# Editing a minibinder against a Cellulophaga oxidase-family protein

An arginine on one of the target's helices is the most distinctive residue of this site: the starting binder meets it with backbone groups, a tryptophan and a glutamate. The target is a pyridoxamine 5'-phosphate oxidase family protein from Cellulophaga, possibly a single domain of it, and the binder has 74 residues. All structures and binding outcomes here are computed predictions, not measurements.

Target sequence: MTEKIFDTIKNEFKISLNRKNHPYKLATLGTVGLDHMARLRTIVVRDISKDLTVTFYTDKRSKKVTHIQENNKVSLLFYDPEKSIQLKIEGIASLIKNPDILQEHWAKVSERSKKDYITSKAPGTEITGTETIEYINESHHFCMIAIEPKKIEYLKLNTDKHLRIRYSLSHQNWKGIFLVP

Starting binder: VKKYTKEELKKLSSFEFFAVARELIAAGAKLSPIFVPMVRAMFGGGLFEPGDFEPPLTEEEWEDYEEEVAEALQ

The predicted pose of the binder on its target:
Amino acid sequence: MTEKIFDTIKNEFKISLNRKNHPYKLATLGTVGLDHMARLRTIVVRDISKDLTVTFYTDKRSKKVTHIQENNKVSLLFYDPEKSIQLKIEGIASLIKNPDILQEHWAKVSERSKKDYITSKAPGTEITGTETIEYINESHHFCMIAIEPKKIEYLKLNTDKHLRIRYSLSHQNWKGIFLVP
Amino acid sequence: VKKYTKEELKKLSSFEFFAVARELIAAGAKLSPIFVPMVRAMFGGGLFEPGDFEPPLTEEEWEDYEEEVAEALQ
Repeated sequence: MTEKIFDTIKNEFKISLNRKNHPYKLATLGTVGLDHMARLRTIVVRDISKDLTVTFYTDKRSKKVTHIQENNKVSLLFYDPEKSIQLKIEGIASLIKNPDILQEHWAKVSERSKKDYITSKAPGTEITGTETIEYINESHHFCMIAIEPKKIEYLKLNTDKHLRIRYSLSHQNWKGIFLVP
Repeated sequence: VKKYTKEELKKLSSFEFFAVARELIAAGAKLSPIFVPMVRAMFGGGLFEPGDFEPPLTEEEWEDYEEEVAEALQ
């Protein structure tokens, strides 16, 4: 039964990649601050691989990237209010460094959003005709984070019986254990 | 809430656009379940982090949200 539920989790993430309003498009990302305080923010999920590696876009200068570079242990929280499902993913975050992947994804970003990166990065320093070239150079702040899952916790609230399962990755296999809800 | 045409919405900065959406939510507009959390994240839903919500959006995402705000302003 835990394996069947895990297959359902994987299928729902796969569906979410192509559905505009799927609740798994947004997640809460937890990082460890430099002061060891838990820090939370919303991120937009951009990709989920077959092995459930989650990818999102961010600004390299952001505090979340600083936190990840100091302590790469992170958590993601997903909530589907219609199905009453909470998913928690604990994993290891890393920066995607492959320039071809970065450029491919940067090309998908709208011009309006690219301007927001530039505006927040370099106020008032560039006034000449070379400013177009410097917009391209400011794409260096575009950052992609990949989160490799190590544990997944599933909670489903039902009218009769709540269901709580912890999936742990061991030897490239996921093992599910039922927990008290 | 200040009235904008769809063409005027396209000219707003990201911050200005999300501010219009925030005012609509405060006035009771029913926006999509994905867009509302994005609006809130822009203005402090991320709890303690400057720039907590600044994901680069695609052209399709901007078009979808512009249409949604334009309809809510009618």

That arginine is target R112. The site also offers basic side chains such as K20, R41, R46 and K64, and hydrophobic surface at L26 and V44. Each candidate is made from the best design so far, called the reference, and compared with it. Edits always name binder residues.

## D64E

D64E scores level with the reference and is not kept. In binder helix 4, both aspartate and glutamate lie against target K20 and form a salt bridge with it, so the extra methylene appears to matter little.

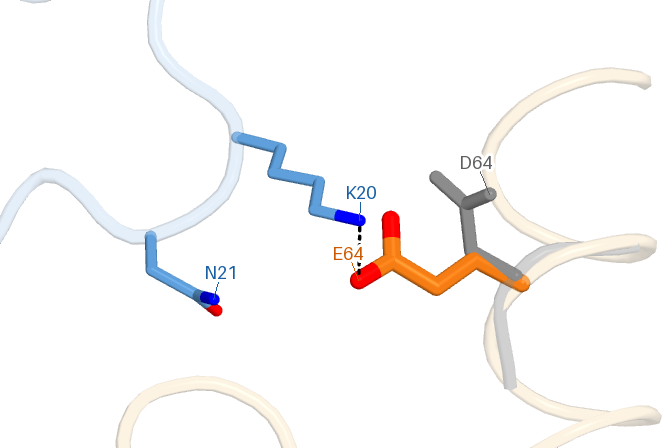
D64E near target K20 and N21, with the old side chain gray, the new one orange and target residues blue. Only one of the repeated predictions is pictured each time, with dashes for its possible hydrogen bonds; the text goes by what most predictions agree on, which may be fewer bonds.

## K11D + L12F

This pair scores below the reference and is dropped. Binder K11, in helix 1, and L12, in the following loop, only graze target R112 beforehand. The candidate cannot be placed reliably on the target, and such faint starting contacts do not explain why.

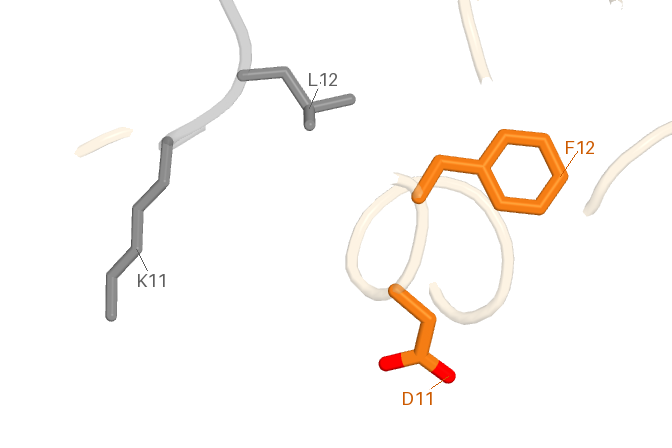
K11D + L12F laid onto the reference pose, with no target residue close enough to draw.

## S32D + G46A

S32D + G46A is inferior by the score and is set aside. Binder S32 skims target N21, and G46 has no lasting contact. The candidate's binding position is uncertain. Both edits fall in loops and might alter their shape, but neither is tested alone.

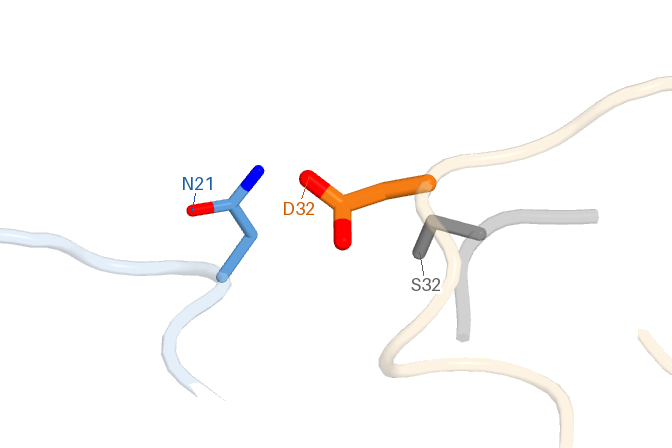
S32D beside target N21.

## E61Q

E61Q scores below the reference, which stays. Binder E61, in helix 4, forms a salt bridge with target R46; with glutamine, no dependable pose emerges. Since the amide keeps roughly the same shape, the lost negative charge is the likely cause.

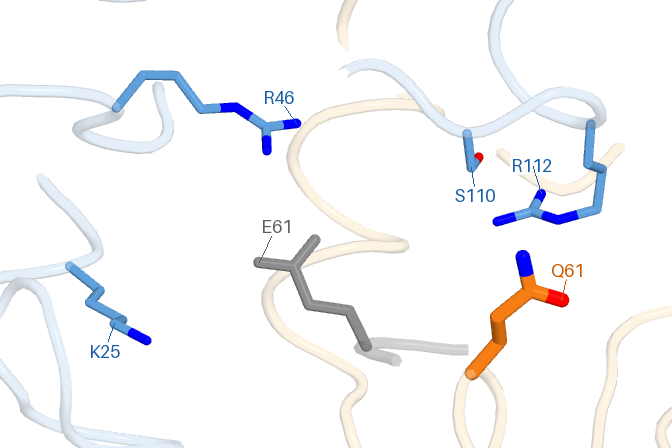
E61Q with target K25, R46, S110 and R112.

## P50R + E60K

The candidate with P50R + E60K is inferior by the score and goes no further. Binder loop residue P50 has no regular partner, while E60 in helix 4 pairs with target K20. The new placement is unreliable. Added positive charge plausibly suits this basic surface poorly, though either edit could be responsible.

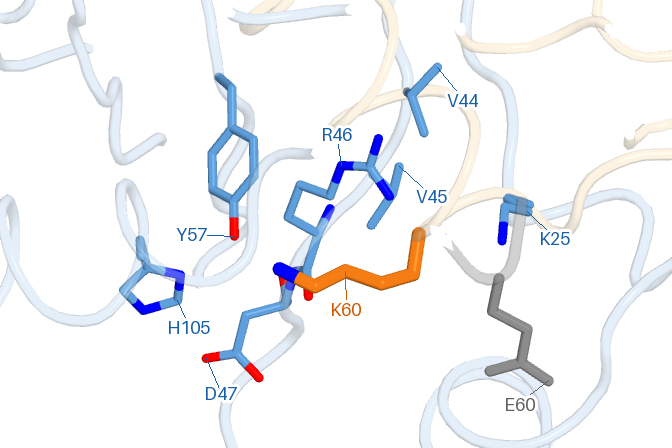
E60K laid onto the reference pose, near target K25, V44, R46 and Y57.

## F17E + E59N

Together, F17E + E59N score below the reference and are discarded. Binder F17, in helix 2, hardly reaches target R112. E59, in helix 4, rests on target S110 and hydrogen-bonds to the E111 backbone. The prediction settles on no clear arrangement; the shorter asparagine may miss that bond, or losing phenylalanine may unsettle the fold.

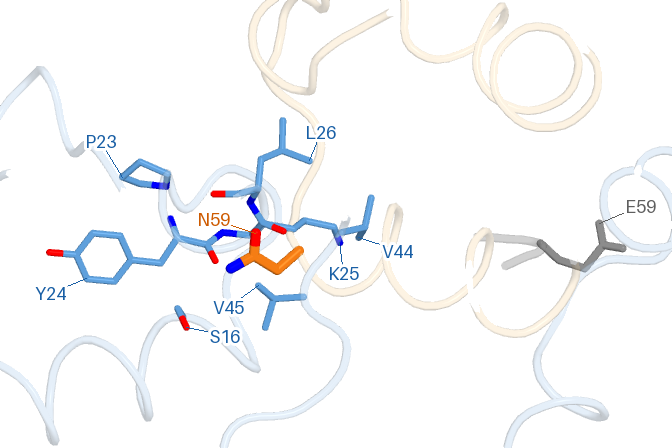
E59N laid onto the reference pose, near target P23, K25, L26 and V44.

## L47G

L47G scores above the reference and replaces it. In the binder's long loop, leucine only brushes target L40, whereas glycine forms a backbone-to-backbone hydrogen bond with target T42. Binder F48 also settles against T42, and binder S32 gains packing and a hydrogen bond with target N21. Glycine's freedom and small size probably let the loop approach the target strand.

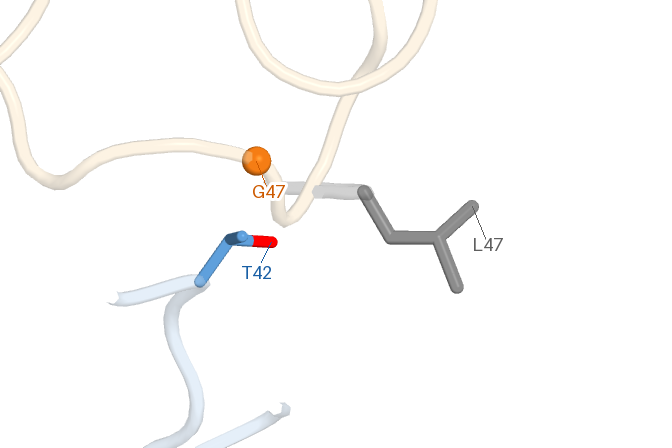
L47G at target T42, with the old binder laid onto the new pose.

## I34P + E49D

I34P + E49D scores far below the reference and is rejected. Binder I34, in helix 3, covers target N21, K25 and L26. Loop residue E49 lies against target R41 and K64, bonding to both the charge and the backbone of K64. The candidate has no trustworthy pose. Proline may distort the helix and aspartate may fall short, but their effects cannot be separated.

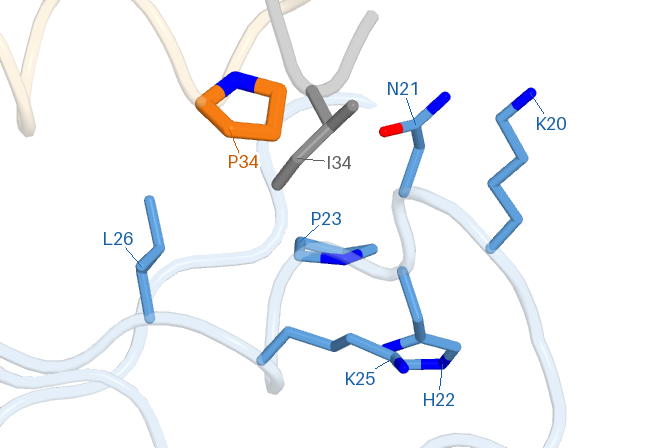
I34P near target N21, H22, K25 and L26.

## F48Q + E54D

F48Q + E54D is superior by the score and becomes the reference. In the binder loop, F48 packs against target T42 and V44; glutamine instead lies along target R41 and hydrogen-bonds to the T42 backbone. Binder E54 sits near the like charge of target D116, while D54 forms a salt bridge with target K64 and hydrogen bonds with T58, the D59 backbone and, through its own backbone, Y117.

Binder E49 and D52 gain salt bridges to target K63 and R41, respectively, although binder S32 leaves target N21. Better polar pairing and less repulsion probably help, but the edits share the credit.

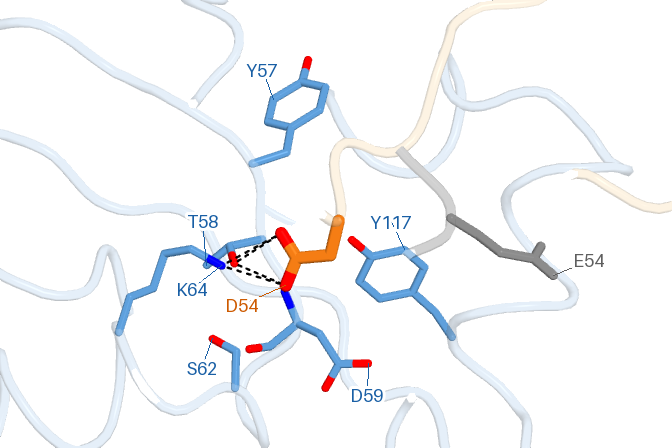
E54D near target T58, D59, K64 and Y117, with the old binder laid onto the new pose.

## L9I + F53G

With L9I + F53G, the candidate falls far below the reference by the score and is dropped. The backbone of binder L9, in helix 1, hydrogen-bonds to target R112, which isoleucine scarcely meets. Binder F53 covers target T42 and V44, while glycine only grazes target P123. Binder D54 also loses target T58. Removing the ring may unseat the loop, though L9I could contribute.

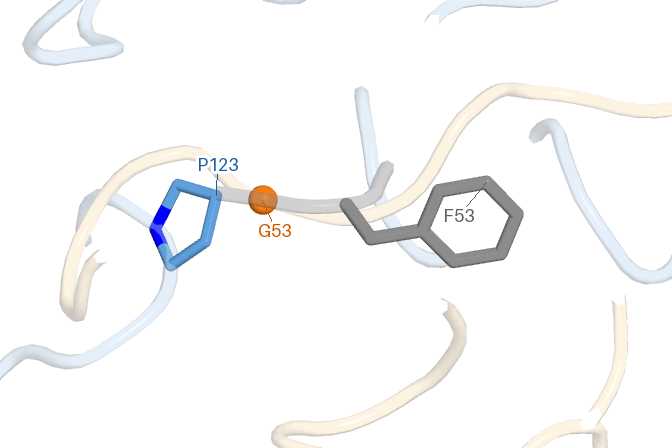
F53G near target P123, with the old binder laid onto the new pose.

## D54G + P55I

D54G + P55I scores below the reference and is not kept. Glycine gives up binder D54's salt bridge and hydrogen bonds, leaving faint contact around target T58, K64 and Y117. Isoleucine packs against target V44 as proline does, while binder Q48 loses its bond to the target T42 backbone. The missing carboxylate is the likelier cause, although losing proline could also loosen the loop.

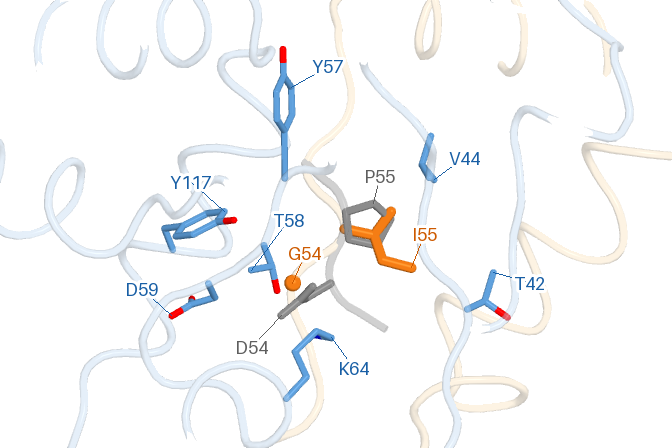
D54G + P55I with target V44, T58, D59, K64 and Y117.

## E61Y

E61Y is greatly inferior by the score, so the reference stands. The salt bridge to target R46 disappears, and tyrosine makes only glancing contact there and at target K25, V44 and V45. Binder D52 also loses packing against target K64. With E61Q, this suggests that the position needs negative charge.

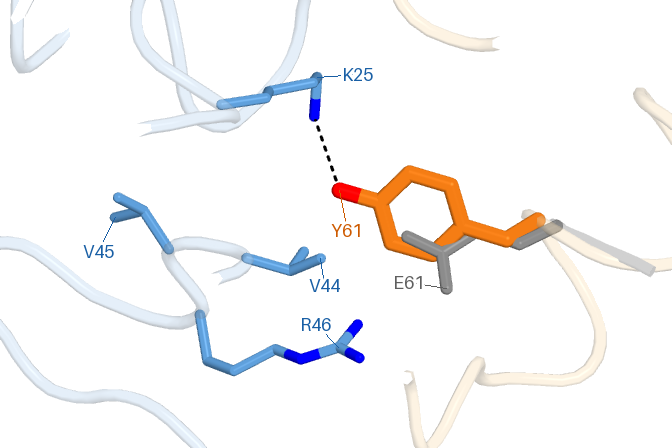
E61Y with target K25, V44, V45 and R46.

## P37E + P56N

P37E + P56N scores above the reference and is carried forward. In binder helix 3, glutamate gives up most of proline's contact with target L26. In the loop, N56 keeps proline's backbone bond to target R46 and its packing on Y57, loses packing on V109, Y117 and F142, and adds a side-chain hydrogen bond to R46.

The backbone of binder P55 now bonds to R46 too, and the D54 side chain engages target Y117. These polar gains may outweigh the lost packing, but neither edit is isolated.

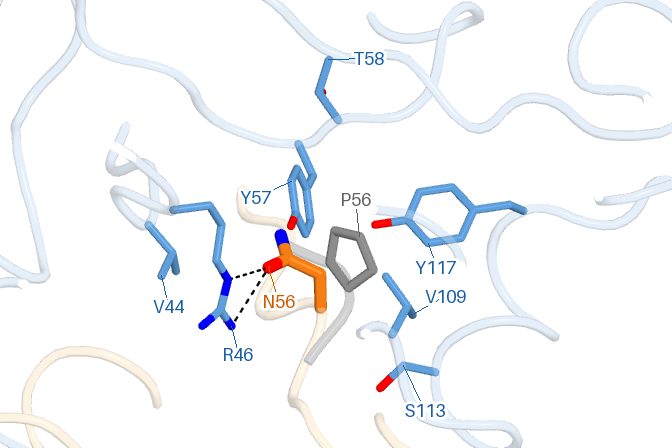
P56N with target R46, Y57, V109 and Y117.

## L12M + Q48D

The score barely moves with L12M + Q48D, and the reference stays. Binder position 12 bonds to target R112 through its backbone with either side chain. At position 48, glutamine's contacts with target R41 and T42 give way to packing on R39 and L40 and hydrogen bonds to the L40 backbone, apparently an even exchange.

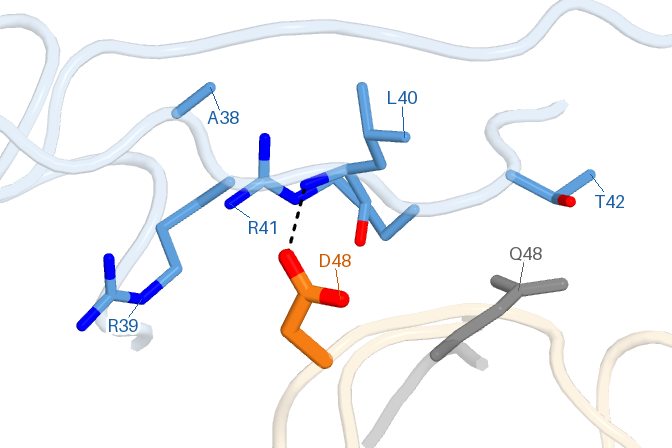
Q48D along target R39, L40, R41 and T42.

## S32N + I34M

S32N + I34M scores about the same as the reference and is not adopted. Binder N32 hydrogen-bonds to target N21, which serine only skims. Methionine keeps isoleucine's packing on target N21, H22 and L26 and adds K25. Losses elsewhere may offset this, including the salt bridge from binder E61 to target K25.

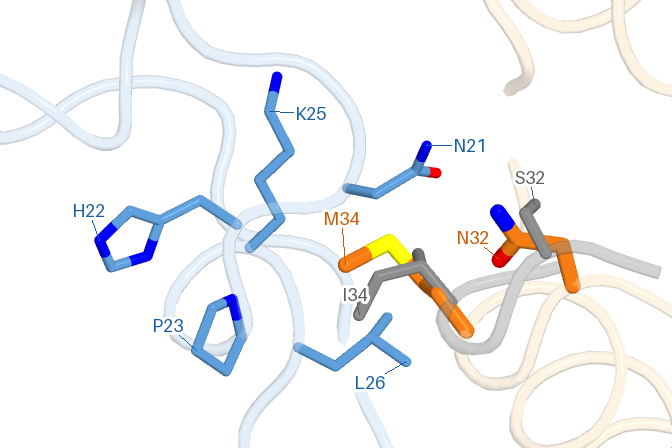
S32N + I34M with target N21, H22, K25 and L26.

## L9W + E66M

This candidate is inferior by the score and is discarded. Binder W9 loses leucine's backbone bond to target R112, and neutral M66, in helix 4, cannot keep glutamate's salt bridge to it. Binder W62 also loses its bond to target S113. A poorer hold on R112 is a plausible cause, with neither edit singled out.

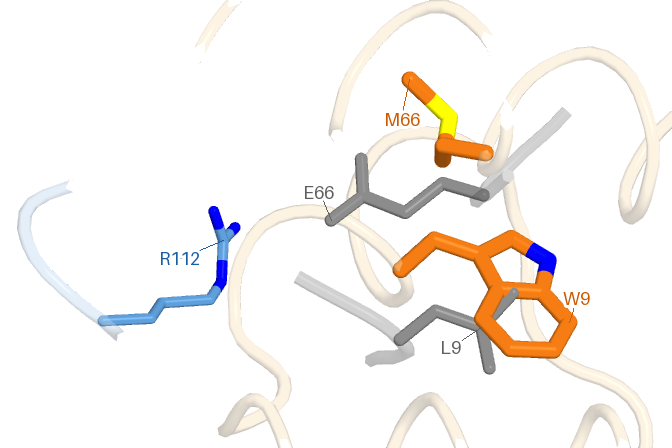
L9W + E66M around target R112.

## M38L

M38L scores below the reference, which is retained. In binder helix 3, methionine spans target K25 and L26, while leucine reaches only L26. Binder E37 gains contact with L26, but L9 loses its bond to target R112. The longer, unbranched side chain seems to fit this patch better.

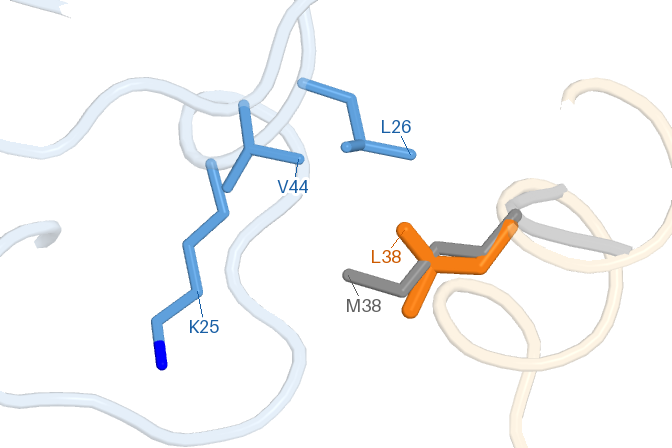
M38L with target K25, L26 and V44.

## The best design

The overall best carries P37E + L47G + F48Q + E54D + P56N. It scores far above the starting binder, and its interface is predicted with confidence.

Final binder: VKKYTKEELKKLSSFEFFAVARELIAAGAKLSPIFVEMVRAMFGGGGQEPGDFDPNLTEEEWEDYEEEVAEALQ

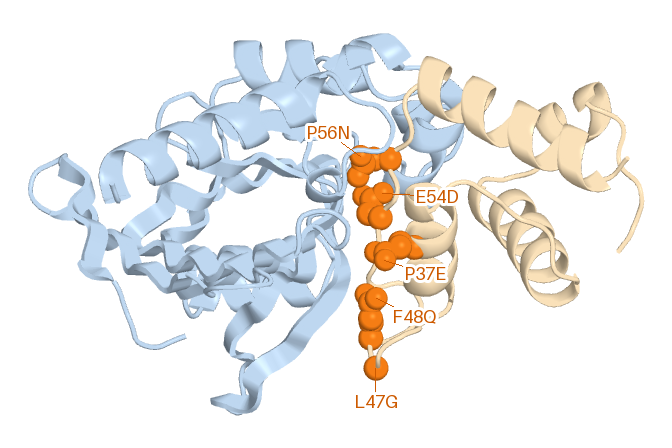
The final complex, with the target pale blue, the binder pale orange and the changed side chains as orange spheres.

## What this target wants

The predictions favor acidic side chains facing the target's basic residues. Binder E61, paired with target R46 and K25, has the clearest support. Binder E49 meets target K63, D52 meets R41 and K64, and position 64 meets K20 with either acid. Target R112 is held by binder E66, W62 and the backbones of L9, K10 and L12, while binder L57, E59 and W62 bond to the nearby S110–S113 stretch.

In the long loop, the models favor glycine at 47 and small or medium polar residues at 48, 54 and 56, near target T42, Y117 and R46, respectively; the evidence for those polar residues comes from paired edits. Nonpolar packing comes from binder F53 on target T42 and V44, and from I34 and M38 around target L26, with methionine preferred to leucine at 38.

The predictions argue against neutralizing binder E61. Less certainly, because the edits come in pairs, they also disfavor added positive charge, proline at 34, glycine at 53 or 54, and changes that disturb the contacts around target R112.